# Side-chain edits in a minibinder against bacterial dUTP diphosphatase

The site on this bacterial dUTP diphosphatase is a patch of β-strands and loops that mixes aromatic and aliphatic side chains with charged and polar ones. A binder has to cover the nonpolar groups while leaving the polar ones with water or a suitable partner. All structures and binding effects described here are computed, and none of the binders has been made or assayed.

Target sequence: MKIRIKYFNKDLPKITKIEKGDWIDLRAAKTMELKKDEFTLIPLGIGMELPNNFEAHVVPRSSTFKNYGIIQTNSMGVVDESYKGDNDQWFFPAYALRDSKIEFGERICQFRIMEKMPKIEFIEVDQLGNEDRGGHGSTGTK

Starting binder, 67 residues: DQQRLLEIMKRYIEKNKDELLAMSEAERASVLRAAAFFLKITGVSDEDFEKMAKMTVEEMKEFIKKL

A model of the two together, with the target as the first chain:
């Protein structure tokens, strides 16, 4: 699968898919100082033409809050396949819980692409008619 | 309410004014649209973002006041 990518800043390190996992790191395309309680858009310096029927999901890295004190607003970013124009740069919408600094080129979030959900139809039933699995195992939240 | 979100957008525009003014009008409209999208600001058309992209930062802030 080939994906056309545009870099809005030619000094930004090129992203590549590594074979060890489904997520690809994205970088801040600008050095930024953030104040506690500030909302901002962190430019990621790229745009993509996703294949038809695909979308991209953008989330923080496991270290993002520890390193920068930011959370992603609205939880997960969804980049629709229609977001493919020459000016459709990807952003990380951030809320800062403390003063912090992000340097140009630092890895602040990650993405993967996924095929869109297939068409589904719900069929309502009174009973599923299966044996209970029992327990919810590993979730830990009740 | 939306008034608090509009204040946040105005602060974002002010903090980033030098970069916004250095962009092309098309890039500026795209950035303004992205900010409104992530802030869940409603009632702003694509034409409005194109108008704002042609304004000074002070004119943008005045335009936002009237939304």
């Amino acid at each position: 699968m080939k994906i056309r990518i545009k870099y809005f800043n030619k000094d930004l390190p090129k992203i590549t898919k590594i074979e060890k996992g489904d997520w690809i790191d994205l970088r801040a395309a600008k050095t930024m100082e953030l104040k506690k309680d500030e909302f901002t858009l962190i430019p990621l310096g790229i745009g993509m033409e996703l294949p038809n029927n695909f979308e991209a999901h953008v989330v923080p890295r496991s270290s993002t809050f520890k390193n920068y004190g930011i959370i992603q607003t609205n939880s997960m970013g969804v980049v629709d396949e229609s977001y493919k124009g020459d000016n459709d740069q990807w952003f990380f919408p951030a809320y800062a819980l403390r003063d912090s600094k992000i340097e140009f080129g630092e890895r602040i979030c990650q993405f993967r692409i996924m095929e869109k959900m297939p068409k589904i139809e719900f069929i309502e039933v009174d009973q599923l008619g299966n044996e209970d699995r029992g327990g919810h195992g590993s979730t830990g939240t009740k | 309410d939306q008034q608090r979100l509009l204040e946040i957008m105005k602060r974002y525009i002010e903090k980033n004014k030098d970069e916004l003014l250095a962009m092309s009008e098309a890039e500026r409209a795209s950035v303004l649209r992205a900010a409104a999208f992530f802030l869940k600001i409603t009632g702003v058309s694509d034409e409005d973002f194109e108008k704002m992209a042609k304004m000074t930062v002070e004119e943008m802030k005045e335009f936002i006041k009237k939304l």

The starting design binds, in the model, through its first two helices. From helix 1, Ile8 meets target Phe39, Tyr12 lies against target Thr40 and Leu41, and Lys15, Asn16 and Glu19 make polar contacts. Helix 2 reaches target Phe39, Leu41, Asn74, Asn87, Phe91 and Pro93. Every edit is to the binder, and each mutant is built on and compared with the running best, initially this design.

(1) Phe38→Trp lowers predicted affinity. In helix 2, Phe38 rests against target Leu41 and Pro93, and its backbone hydrogen-bonds to target Asn74. The mutant cannot be placed reliably on the target, so its contacts are unknown, but the larger indole may fit this spot less well than a phenyl ring.

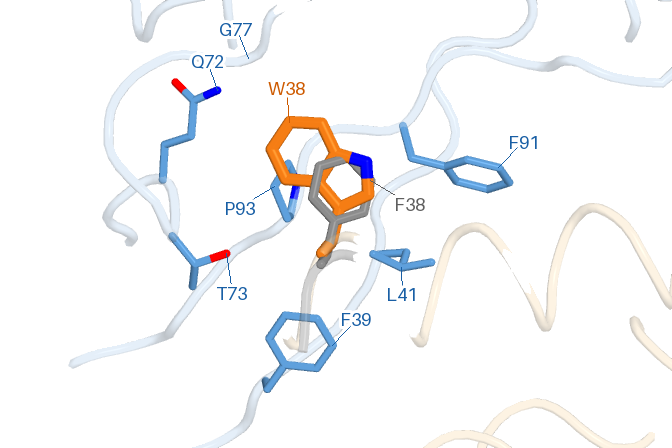
Phe38→Trp, overlaid on the earlier design's pose near target Leu41, Phe91 and Pro93, with the old side chain gray, the new one orange and target residues blue. Here and below, any dashes link polar atoms that lie close in one sampled model; the description keeps to bonds found in a majority of the models.

(2) Ala34→Gly is strongly disfavored by the calculation. The alanine methyl group, on helix 2, touches target Phe91, and without it the binding geometry becomes uncertain. Glycine both removes a nonpolar contact and tends to destabilize helices, and either effect could contribute.

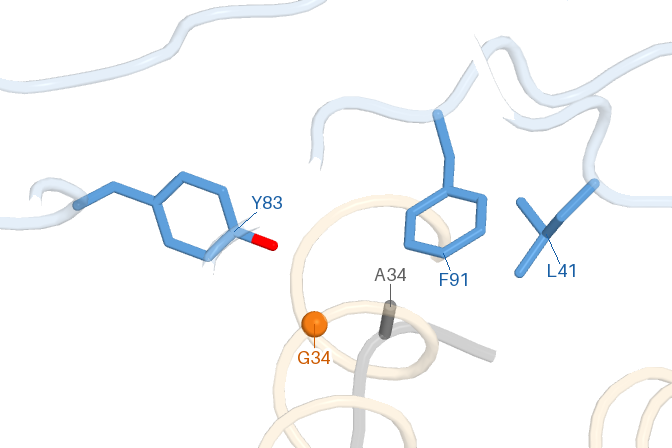
Ala34→Gly beside target Leu41, Tyr83 and Phe91.

(3) Phe38→Trp together with Phe63→Tyr ranks worse. Phe63, in helix 4, has no persistent contact with the target, and the mutant gives no dependable model of the complex. The tryptophan is unfavorable alone, and the added hydroxyl at position 63 does not rescue it.

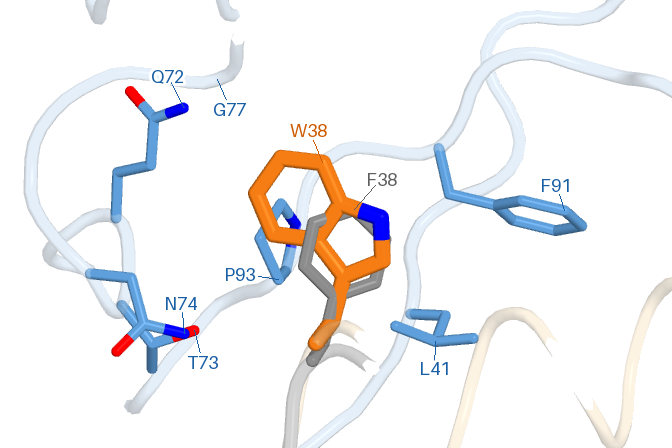
Phe38→Trp, overlaid on the earlier design's pose near target Leu41, Asn74, Phe91 and Pro93.

(4) With Glu19→Trp and Ala26→Gln, predicted affinity rises sharply. Glu19 in helix 1 forms a salt bridge with target Lys30, whereas Trp19 gives up the charge pairing and lies against both Lys30 and target Pro43. An indole is well suited to covering a proline ring and the hydrocarbon stem of a lysine. Position 26, in helix 2, only grazes target Asn87 before and after. Elsewhere, binder Tyr12 gains a hydrogen bond to the backbone of target Leu41, and binder Glu27 comes against target Phe8. The contacts point toward the tryptophan, but neither edit is tested alone. Both are carried forward in the new running best.

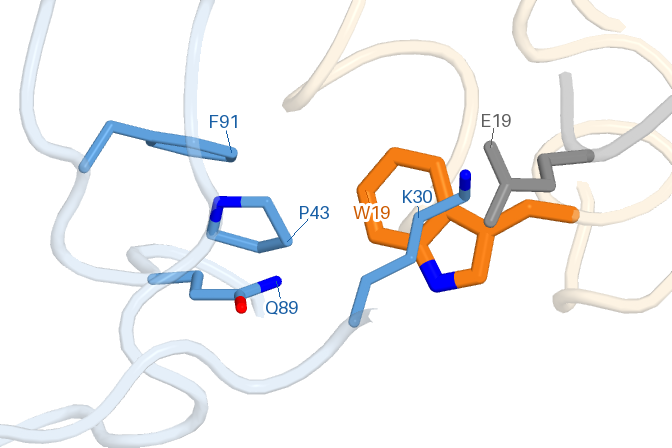
Glu19→Trp with target Lys30, Pro43, Gln89 and Phe91.

(5) Ala35→Leu is predicted to be advantageous. The alanine in helix 2 hardly reaches target Leu41, while the longer leucine makes full contact with it. This probably fills spare room and buries more nonpolar surface. Leu35 joins Trp19 and Gln26 in the running best.

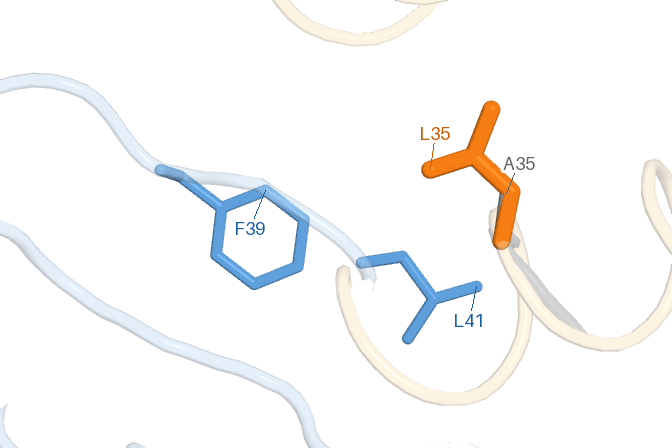
Ala35→Leu beside target Phe39 and Leu41.

(6) Leu35→Arg is expected to hurt badly. It replaces the leucine that covers target Leu41, and no trustworthy binding mode remains. A charged guanidinium group is costly to bury against hydrocarbon, so the position appears to need nonpolar character as well as reach.

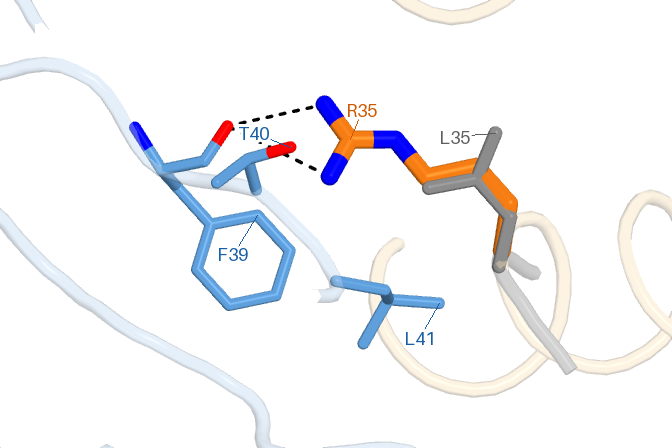
Leu35→Arg near target Phe39, Thr40 and Leu41.

(7) The combination of Ala34→Val and Leu39→Glu ranks far worse. In helix 2, Val34 keeps the contact with target Phe91 and adds target Leu41, and Glu39 still meets target Phe39. Binder Trp19 also reaches Phe91, but binder Ile8 loses its contact with Phe39. A carboxylate is a poor substitute for leucine against an aromatic face, and a β-branched valine may crowd the interface or strain the helix. The loss cannot be assigned to either edit alone.

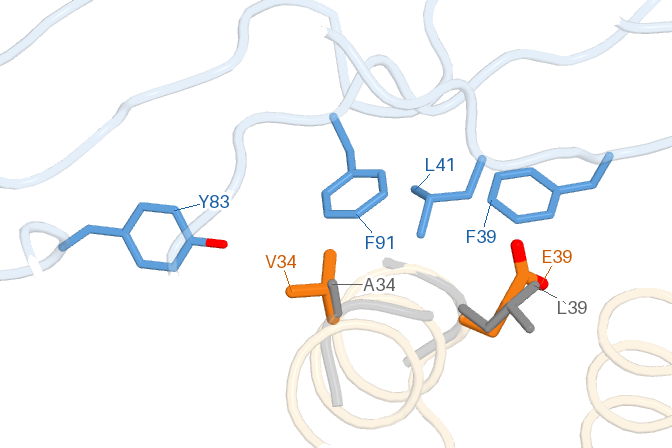
Ala34→Val and Leu39→Glu with target Phe39, Leu41, Tyr83 and Phe91.

(8) Asp1→Asn with Lys17→Ala is predicted to be tolerated, ranking about level with the running best. Neither the N-terminal residue nor position 17 in helix 1 engages the target steadily, before or after. Removing these opposite charges together seems to matter little, and the edits are not kept.

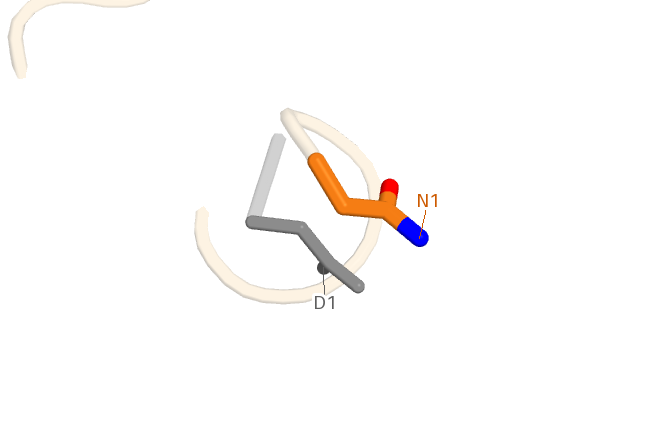
Asp1→Asn, with no target residue close enough to be drawn.

(9) Predicted affinity falls with Glu25→Asp and Phe38→Trp. Position 25 in helix 2 makes no lasting target contact with either acid. Trp38 retains the phenylalanine's contacts with target Leu41 and Pro93 and also presses against target Asn74. The wider reach brings no net benefit in this pair, perhaps because the ring crowds that polar side chain.

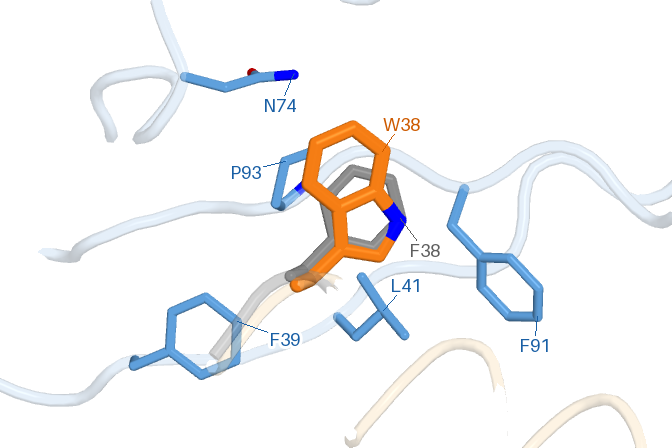
Phe38→Trp with target Phe39, Leu41, Asn74, Phe91 and Pro93.

(10) The calculation heavily disfavors Val31→Tyr combined with Phe38→Trp. In the running best, Val31 on helix 2 contacts target Phe91, and Phe38 covers target Leu41 and Pro93. The mutant's position on the target is unresolved. Enlarging two side chains on the same helical face may keep the helix from seating.

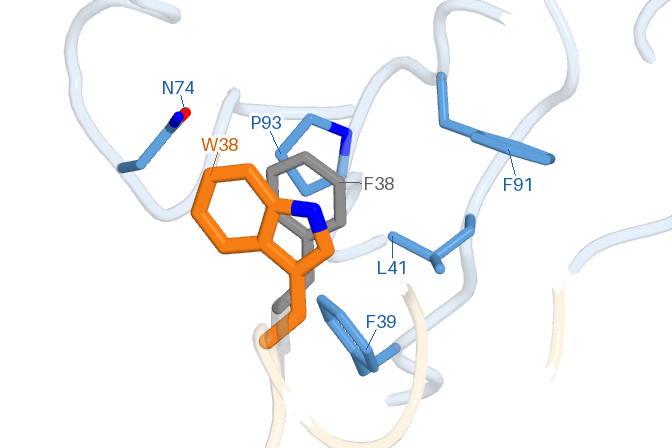
Phe38→Trp near target Phe39, Leu41, Asn74, Phe91 and Pro93.

(11) Val31→Tyr alone is predicted to be very damaging. The tyrosine keeps the valine's contact with target Phe91, extends to target Leu41 and hydrogen-bonds to its backbone. Binder Phe38 gains contact with Phe91, while binder Asn16 no longer lies against target Lys30. The added contacts do not explain the loss, though the changes elsewhere suggest that the large ring shifts the fit.

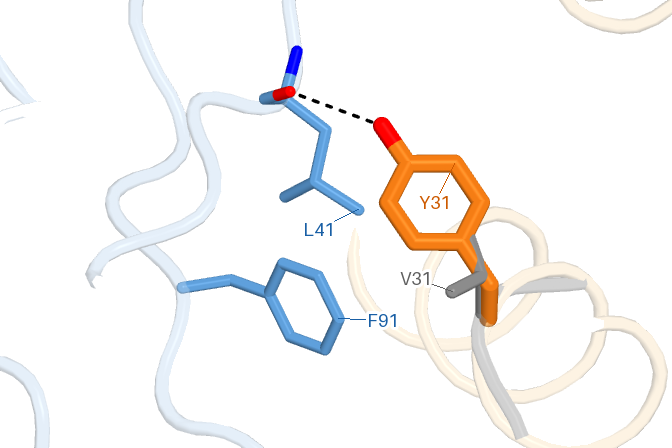
Val31→Tyr beside target Leu41 and Phe91.

(12) Gln26→Asp with Phe38→Trp ranks below the running best. Like the glutamine, Asp26 only brushes target Asn87, and Trp38 again adds target Asn74 to its contacts with Leu41 and Pro93. The result resembles those of mutants 1, 3 and 9, so it says little about the aspartate.

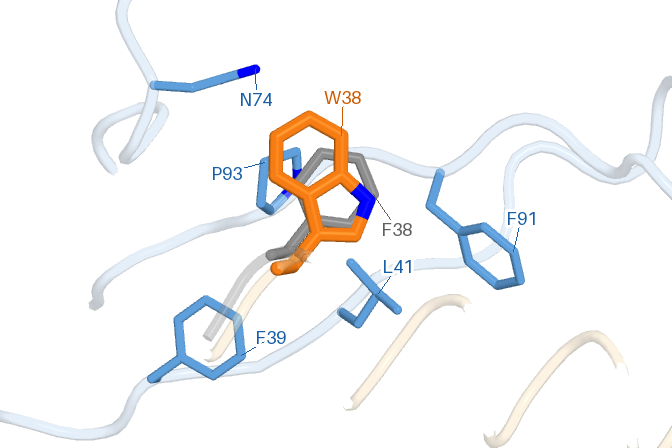
Phe38→Trp among target Phe39, Leu41, Asn74, Phe91 and Pro93.

(13) Ile41→Gln causes a large fall in predicted affinity. This binder residue sits in a loop after helix 2 and has no stable target contact as either isoleucine or glutamine, so the interface offers no explanation. The isoleucine may support the binder's own fold.

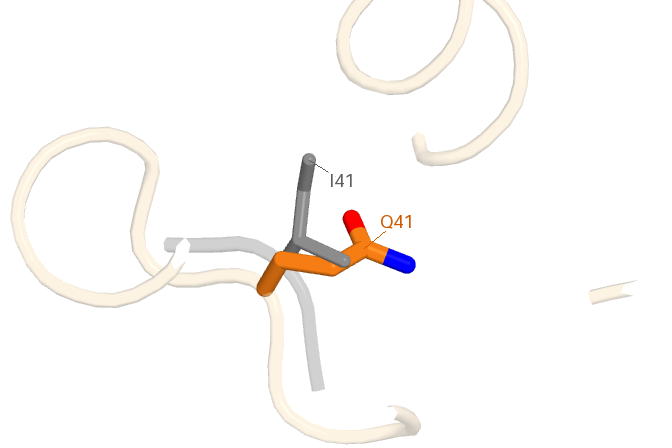
Binder Ile41→Gln, with no target residue close enough to be drawn.

(14) Phe38→Trp, now alone on the running best, is disfavored by the calculation. The indole contacts target Leu41, Asn74 and Pro93, as in mutants 9 and 12. With no accompanying edit, the decline belongs to the tryptophan, which supports the inference that phenylalanine is the better size here.

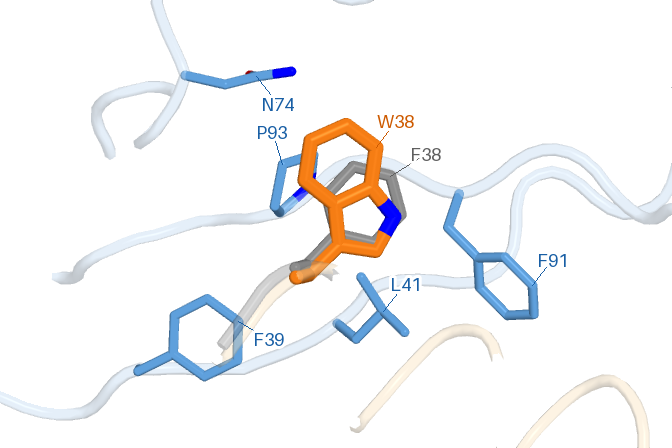
Phe38→Trp surrounded by target Phe39, Leu41, Asn74, Phe91 and Pro93.

(15) Glu27→Tyr is expected to hurt substantially. Glu27 in helix 2 lies against target Phe8, which might seem a natural partner for an aromatic ring, yet the mutant has no well-defined bound arrangement. The rigid ring may not fit where the flexible glutamate does, or the lost charge may matter.

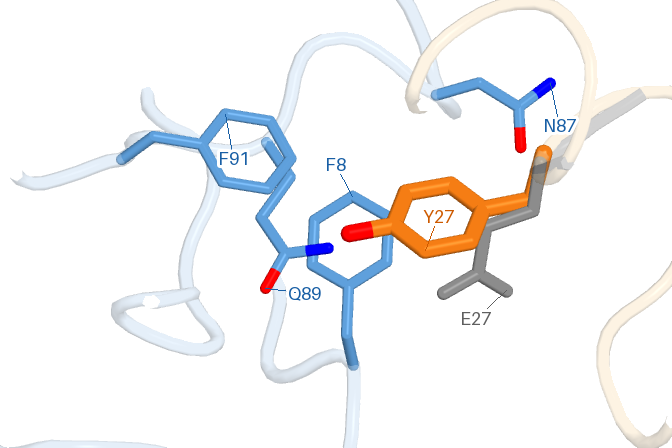
Glu27→Tyr, overlaid on the earlier design's pose near target Phe8, Asn87, Gln89 and Phe91.

(16) Val31→Tyr paired with Ile41→Gln ranks much worse. The mutant replaces the valine that meets target Phe91 and the binder's loop isoleucine, and it cannot be positioned with confidence. Each edit is strongly unfavorable in the calculation on its own, and neither compensates for the other.

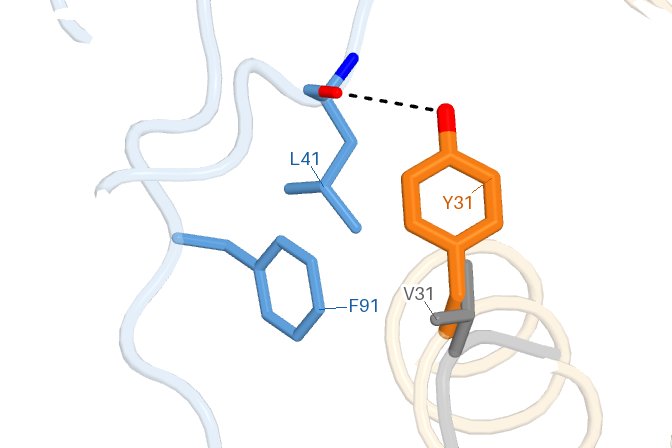
Val31→Tyr near target Leu41 and Phe91.

The best design overall is mutant 5, which carries Glu19→Trp, Ala26→Gln and Ala35→Leu. It ranks far better than the starting design, and its interface is predicted with confidence.

Final binder: DQQRLLEIMKRYIEKNKDWLLAMSEQERASVLRALAFFLKITGVSDEDFEKMAKMTVEEMKEFIKKL

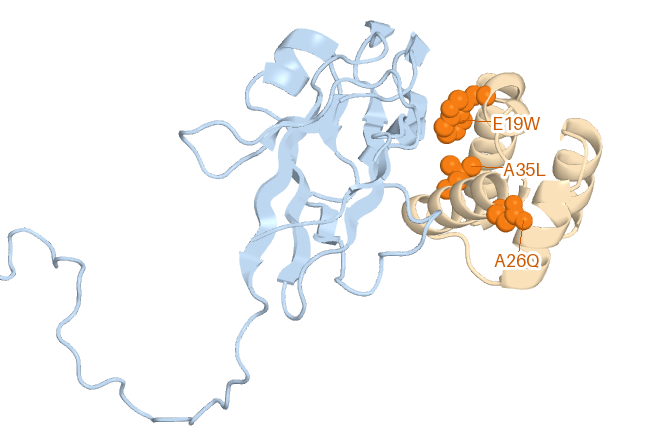
The final complex, with the target pale blue, the binder pale orange and the side chains that differ from the start as orange spheres.

The predictions favor a binder that covers target Phe39, Leu41, Phe91 and Pro93 with closely sized nonpolar side chains. On helix 2, that means a compact valine at 31 and alanine at 34 against Phe91, leucine at 35 against Leu41, and phenylalanine at 38 against Leu41 and Pro93. Binder Leu39 and Ile8 cover Phe39. The favored design also lays Trp19 across target Lys30 and Pro43, a gain obtained together with Gln26.

Polar contacts complete the modelled interface. Binder Tyr12 hydrogen-bonds to the backbone of target Leu41, Lys15 to the backbone of target Glu33, and Asn16 to target Lys30, while Lys15 also pairs with target Glu38. These residues and Ser30, which meets target Asn87, are never varied, so their importance is untested. The calculations favor keeping Glu27 beside target Phe8, and the binder's Ile41 despite its lack of steady target contact. They argue against tyrosine at 27 or 31, tryptophan at 38, glycine at 34, arginine at 35, and valine at 34 combined with glutamate at 39. Added bulk is predicted to help where it appears to fill a gap, as at 35, but reaching more target residues does not by itself make a design better.